# Changes to a nanobody designed against thioredoxin

The target is a thioredoxin from Iamiaceae.

Target sequence: MHTPTTAHPSVRVLDEASFDEVVAAPDLPVLVDFWATWCGPCAPMADVLEAFAAAEAGRVVVASVDIDAHPGLARRFEVMSAPTLLLFVDGRPEGRWVGARGPGRLREDLAPHLARG

Starting nanobody, numbered sequentially along the chain: QVQLVESGGGLVQPGGSLRLSCAASGILGEDYIEGWYRQAPGKQRELVARSISDTKKVYADSVKGRFTISRDNDKSTVYLQMNSLKPEDTAVYYCNIAQFDADEFHFWESWGQGTQVTVSS

A model of the two together, with the target as the first chain:
């Protein structure tokens, strides 16, 4: 059994009211984790993302959305499974990754998008 | 999926040290999360240490400064260095490894069978 640590300020929790404002921020790309409590790998993935957010502070904003609490956001971005990561640049989706990934794979997947920034 | 075997437990006097090892039956690679848990008689299993990344490690308050989690990826082995042991550290210690399957994006958790650590004068 894997229980996530307490939510940390490194990953910003979004709701429907805050989502568009946060992902449209002009300075940094925004990586959003769409997760659910029924998703087995989502807890370990949240820990991976907290570590990533801390390591990449100043280069990416990491945020999360509970898709059970916000099904409209999941529908809007066609999120059909958890975890799903979406990368937003200037409010537009620029990357999509489905399924859990470890710290090394996450770094590799995201590196091309951060190096350009 | 790998099988995990803990070793390095035993009887030690208060103030002593032990190094626990957790060897995997196969190659772990580098993309995994390791942890150590313990369970004393009559108590619930509790987290001792967990390494999420090179820069993010979590320790129970009762072991901070005394215990260190580490890994050797070339040997597919994870470690718990335990210093300044106290009678309260007496427990069965379990290693746990969470692996991410690169080909299928699957998640696997593996647990060892446990190794007894007894701290007694």
């Amino acid at each position: 059994m894997h229980t996530p640590t307490t939510a940390h300020p490194s990953v910003r929790v979004l709701d429907e009211a805050s989502f568009d404002e946060v992902v449209a921020a002009p300075d940094l790309p925004v990586l959003v984790d769409f997760w659910a409590t029924w998703c087995g790998p989502c807890a370990p993935m949240a820990d991976v993302l907290e570590a990533f957010a801390a390591a990449e502070a100043g280069r990416v904003v990491v945020a999360s959305v509970d898709i059970d609490a916000h099904p409209g956001l999941a529908r809007r971005f066609e999120v059909m499974s958890a975890p799903t990561l979406l990368l937003f640049v200037d409010g537009r989706p620029e990357g999509r990754w489905v399924g859990a990934r470890g710290p090394g794979r996450l770094r590799e997947d995201l590196a091309p998008h951060l190096a350009r920034g | 999926q790998v099988q995990l075997v803990e070793s390095g437990g035993g009887l030690v006097q208060p103030g002593g040290s032990l190094r626990l090892s957790c060897a995997a039956s196969g190659i772990l690679g580098e993309d995994y999360i390791e942890g150590w848990y313990r369970q004393a008689p009559g108590k619930q299993r509790e987290l001792v240490a967990r390494s999420i990344s090179d820069t993010k490690k979590v320790y129970a308050d009762s072991v901070k400064g005394r215990f260190t989690i580490s890994r050797d990826n070339d040997k597919s082995t994870v470690y718990l260095q335990m210093n300044s042991l106290k009678p309260e550290d007496t427990a069965v210690y379990y290693c746990n490894i969470a692996q991410f399957d690169a080909d299928e994006f699957h998640f696997w958790e593996s647990w060892g069978q446990g190794t007894q650590v007894t701290v007694s004068s």

All structures and binding effects described here are inferred by computation, and none has been measured.

1. The change D31Y is predicted to weaken binding greatly. In the parent, the starting design, D31 of CDR1 hydrogen-bonds to the backbone of target G102, G104 and R105 and rests against G102, P103 and G104. The tyrosine candidate has no reliable pose. These target residues form the start of a helix, where exposed backbone NH groups probably suit a small carboxylate better than a bulky ring.

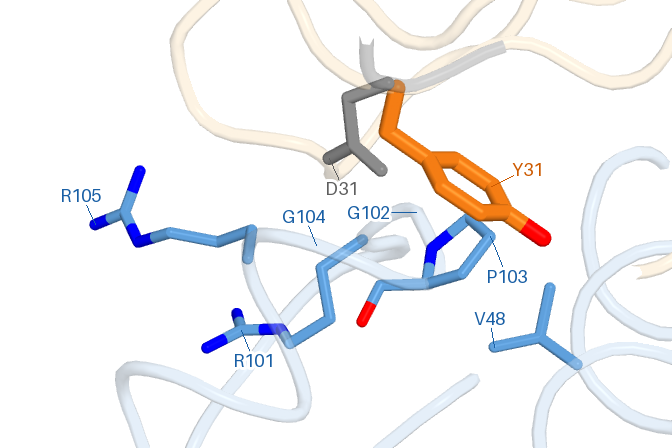
D31Y laid onto the parent's pose near target G102, P103, G104 and R105, with the old side chain gray, the new one orange and target residues blue. These views use one predicted model apiece and draw its polar contacts as dashes; a bond that most other predictions lack is treated as absent in the text.

2. With F107Y+W108L in CDR3, predicted affinity is much higher. Binder F107 touches target P41 and P44, whereas Y107 touches only P41, and position 108 has no consistent contact before or after. The pose shifts, bringing binder I33 against target P103 and binder R50 against target P44 and D47. The better seating may explain the gain, but neither change can be credited alone. This candidate becomes the parent.

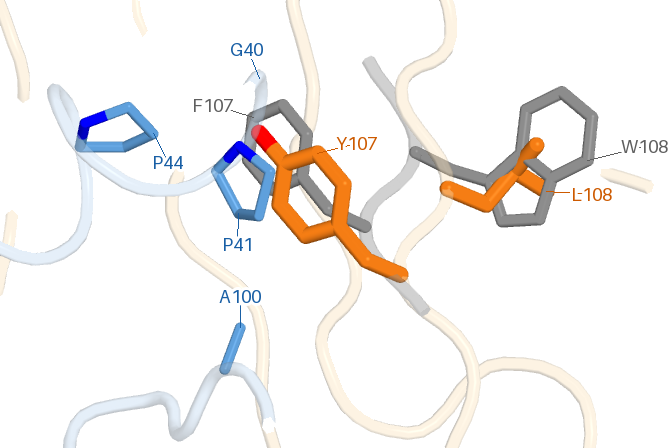
F107Y+W108L with target G40, P41, P44 and A100.

3. The F100W candidate scores far below the parent. Binder F100, in CDR3, lies against the target loop of A100, R101 and G102, and with tryptophan the model finds no dependable placement. The space beside this loop seems to accept a phenyl ring but not the larger indole.

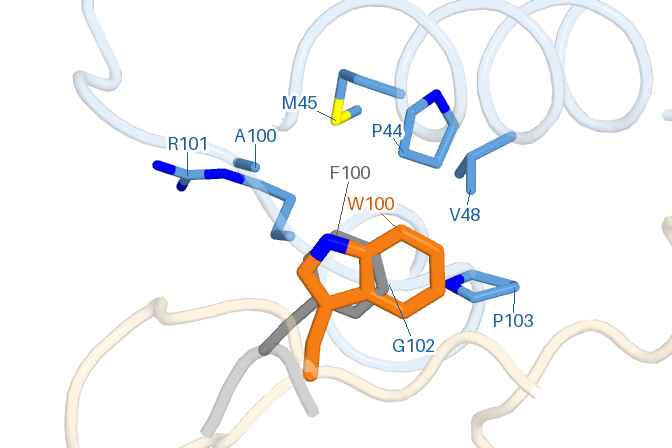
F100W among target P44, M45, A100, R101 and G102.

4. T55D, in CDR2, is predicted to be helpful. Neither threonine nor aspartate makes a lasting contact with the target here, although binder V58 now reaches target T6. The contacts offer no clear explanation for the gain. D55 is carried forward in the new parent.

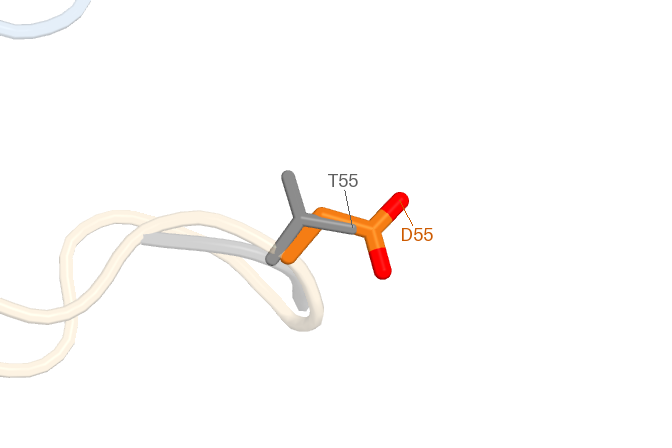
T55D, with no target residue close enough to be drawn.

5. R50Q+F100Y makes the nanobody much less likely to bind, by the model. In the parent, R50 of CDR2 forms a salt bridge with target D47 and lies along P44 and D47, while binder F100 meets target A100, R101 and G102. The candidate cannot be placed with confidence. Glutamine gives up the positive charge and tyrosine adds a hydroxyl to a possibly tight space, so either or both could be responsible.

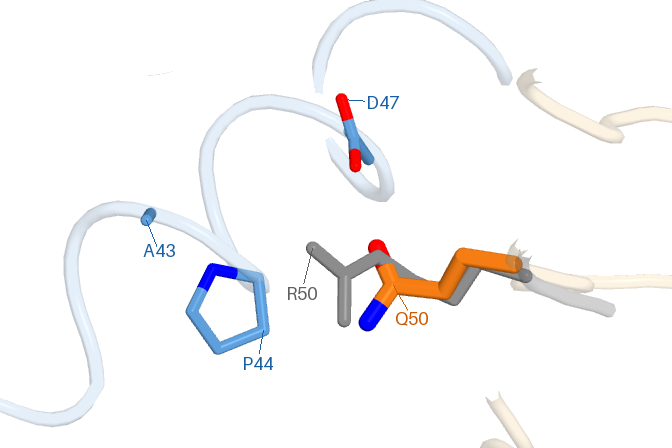
R50Q laid onto the parent's pose beside target A43, P44 and D47.

6. Predicted affinity is far lower with Y107P. The parent's Y107 rests on target P41, a contact typical of aromatic rings and prolines, and the candidate yields no trustworthy pose. Putting proline in the binder removes that aromatic face and restricts the CDR3 backbone, and both effects may matter.

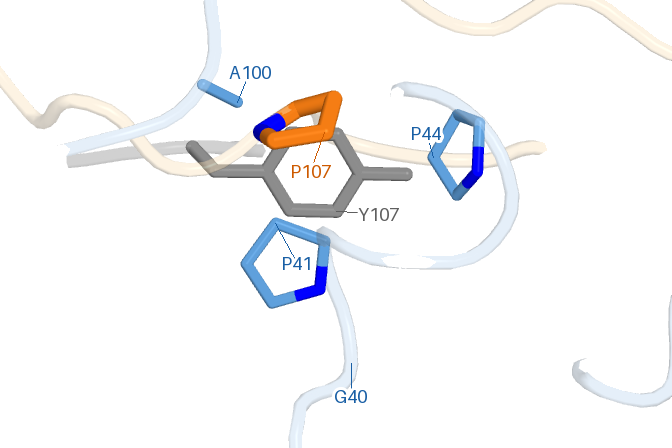
Y107P near target G40, P41, P44 and A100.

7. E104G, in CDR3, is predicted to strengthen binding. Binder E104 has no regular target contact, but the glycine forms a backbone-to-backbone hydrogen bond with target A100. Losing the side chain plausibly lets the loop approach more closely. As the pose shifts, binder D31 gains contact with target G104, binder S53 meets target P103, and binder D55 forms a salt bridge with target R107. In exchange, binder I33 leaves target V48, and binder R50 no longer lies closely along target P44 and D47. This candidate is the new parent.

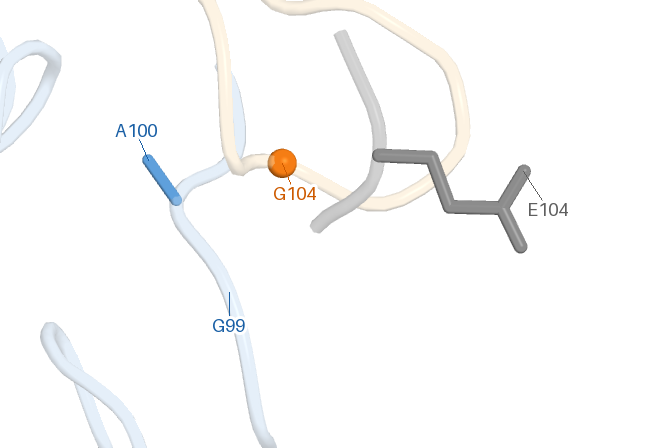
E104G beside target G99 and A100, with the old binder laid onto the new pose.

8. The change I52Y is predicted to be very harmful. Binder I52, in CDR2, sits against D47 and V48 on a target helix, and its replacement leaves the pose uncertain. A compact aliphatic side chain probably fits this surface, whereas a long aromatic one may hold the two proteins apart.

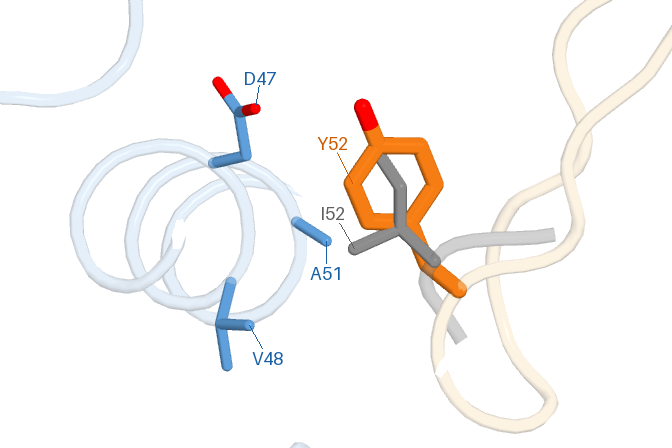
I52Y laid onto the parent's pose near target D47, V48 and A51.

9. With binder G104N, the candidate scores below the parent. The glycine's backbone hydrogen bond to target A100 disappears, and asparagine makes no stable contact in its place. In the shifted pose, binder A102 touches target R101 and R105, and binder D103 forms a salt bridge with R105. However, binder D31 loses its close fit against target G104, and binder F100 leaves target P41 and M45. The new contacts apparently do not make up for the lost ones.

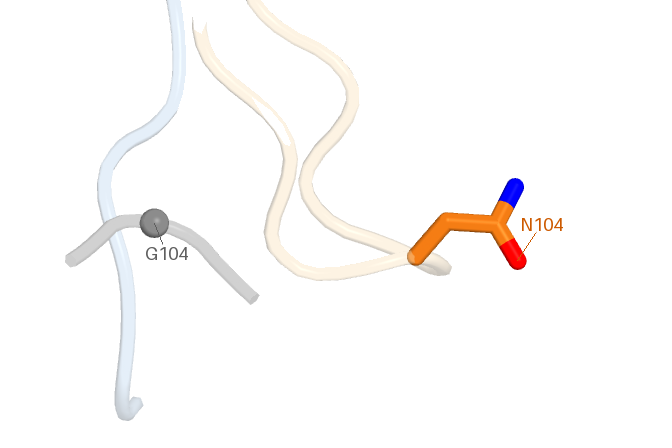
Binder G104N, with the old binder laid onto the new pose and no target residue near enough to draw.

10. I52D is predicted to weaken binding sharply. The isoleucine's contacts with target D47 and V48 give way to a complex the model cannot settle. Aspartate would put a negative charge next to D47 and offer little nonpolar surface to V48. Taken with I52Y, this suggests that the position needs both modest size and hydrophobic character.

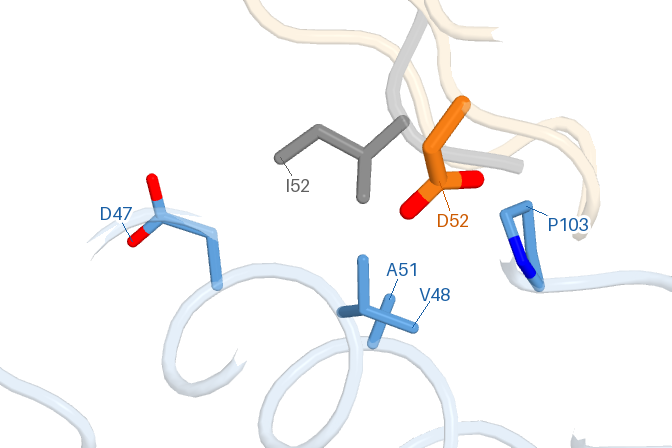
I52D laid onto the parent's pose near target D47, V48, A51 and P103.

11. The F105Y candidate is far less likely to bind, according to the model. Binder F105, in CDR3, lies against target S81, V98 and G99, whereas tyrosine only grazes P41, S81 and V98. The sole chemical difference is a hydroxyl, which may lack room or a hydrogen-bonding partner and so keep the ring from seating.

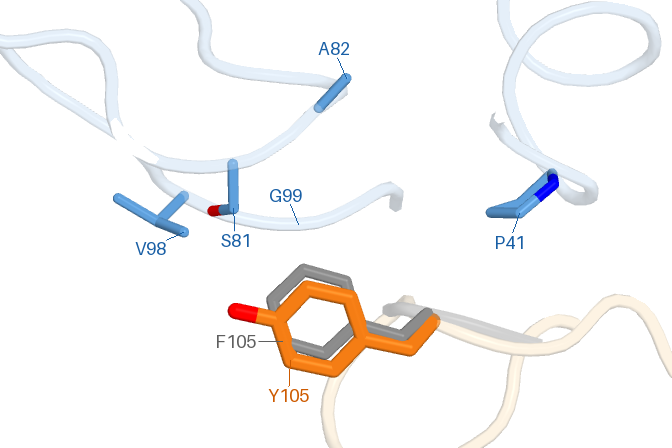
F105Y with target P41, S81, A82, V98 and G99.

12. D31N lowers predicted affinity greatly. The parent's D31 hydrogen-bonds to the backbone of target G102, G104 and R105 and touches both glycines, but no convincing pose emerges with asparagine. Because the two side chains are nearly the same size, bulk cannot be the whole explanation at this position. Both asparagine and tyrosine lack the carboxylate, whose charge and acceptor oxygens probably cap the target helix.

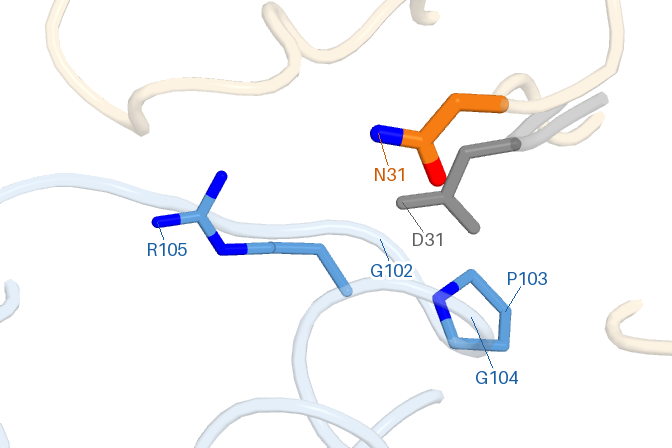
D31N at target G102, P103, G104 and R105.

13. S53D, in CDR2, is predicted to do substantial harm. Serine touches target P103, while aspartate instead forms a salt bridge with target R107. The pose shifts, and binder D55 loses its own bridge to R107, so one ion pair merely replaces another. Binder I33 and V58 pick up target V48 and T6, respectively, but binder F100 loses target P41 and P44, which may be the greater cost.

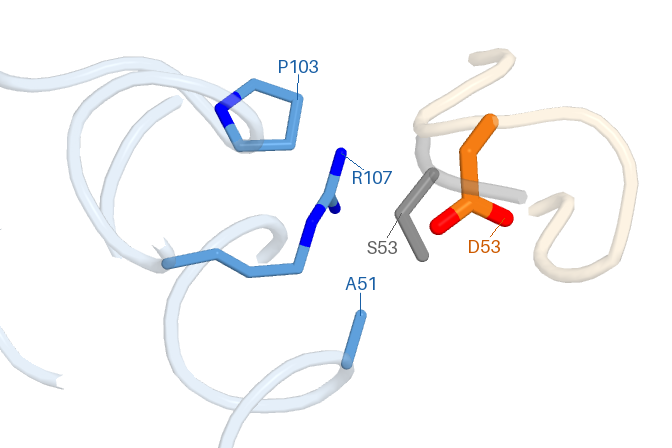
S53D near target A51, P103 and R107.

14. Changing the binder by G104T gives a candidate that scores well below the parent, by a large margin. The backbone hydrogen bond with target A100 is lost, and threonine finds no lasting contact. Binder S53, D55 and F100 also part from target P103, R107 and P41, respectively. A branched side chain probably hinders the close approach that glycine permits.

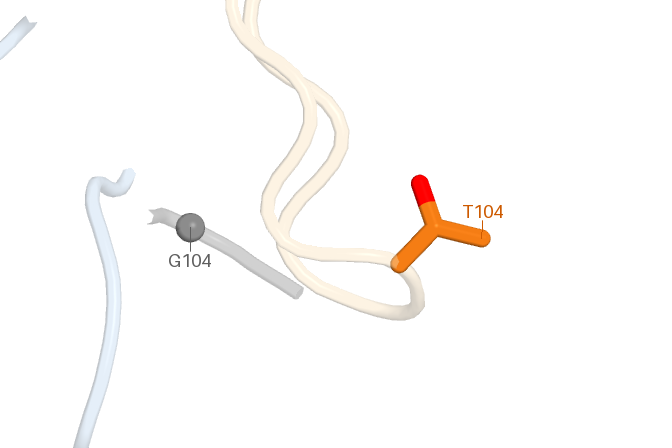
Binder G104T, with the old binder laid onto the new pose and no target residue within drawing range.

15. For E34L+S53T, predicted affinity is much lower. Binder position 34, in CDR1, has no consistent target contact with either residue, and T53 touches target P103 as serine does. The pose nevertheless moves. Binder R50 gains contact with target P44 and D47, and binder V58 with target T6, but the bridge from binder D55 to target R107 breaks and binder F100 leaves target P41 and P44. These losses echo those of S53D, although the paired changes prevent assigning them to position 53.

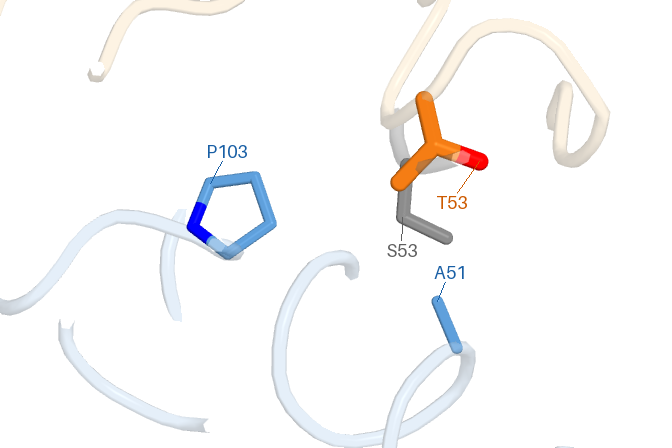
S53T beside target A51 and P103.

16. G104D in the binder is predicted to be strongly harmful. Aspartate has no stable target contact, the backbone bond to target A100 is gone, and the pose shifts. As with threonine, binder S53, D55 and F100 lose target P103, R107 and P41. Glutamate, asparagine, threonine and aspartate all lack the bond that glycine makes, suggesting that the loop needs glycine's small size or backbone freedom.

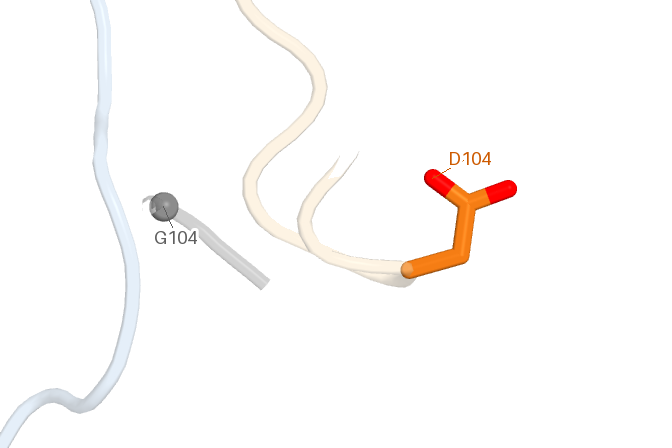
Binder G104D, with the old binder laid onto the new pose and no target residue close enough to show.

The best design overall is candidate 7, which carries T55D+E104G+F107Y+W108L. It scores far above the starting nanobody, and its interface is predicted with confidence.

Final sequence: QVQLVESGGGLVQPGGSLRLSCAASGILGEDYIEGWYRQAPGKQRELVARSISDDKKVYADSVKGRFTISRDNDKSTVYLQMNSLKPEDTAVYYCNIAQFDADGFHYLESWGQGTQVTVSS

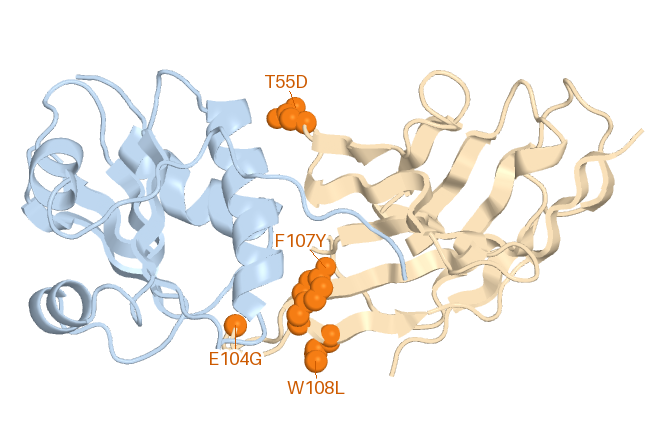
The whole final complex, with the target pale blue, the binder pale orange and the side chains that differ from the start shown as orange spheres.

Against this thioredoxin, the predictions favor a binder that fits closely along the target's G99 to G102 loop and the helices beside it. Binder position 31 should be aspartate, to hydrogen-bond with the backbone of target G102, G104 and R105. Binder position 104 should be glycine, allowing a backbone bond to target A100. Phenylalanine is preferred at binder 100, against target P41, P44, M45 and A100 to G102, and at binder 105, against target S81, V98 and G99. An aromatic ring at binder 107 covers target P41 and P44.

In CDR2, the model favors a compact hydrophobic residue at 52, against target D47 and V48, and serine at 53, against target P103. Binder R50 and D55 supply salt bridges to target D47 and R107, although R50 is never changed on its own. The predictions argue against enlarging either phenylalanine, removing the charge at binder 31, placing a large ring or an acid at 52, adding an acid at 53, introducing proline at 107, or giving position 104 a side chain. A new salt bridge is not expected to help when it comes at the cost of the existing fit.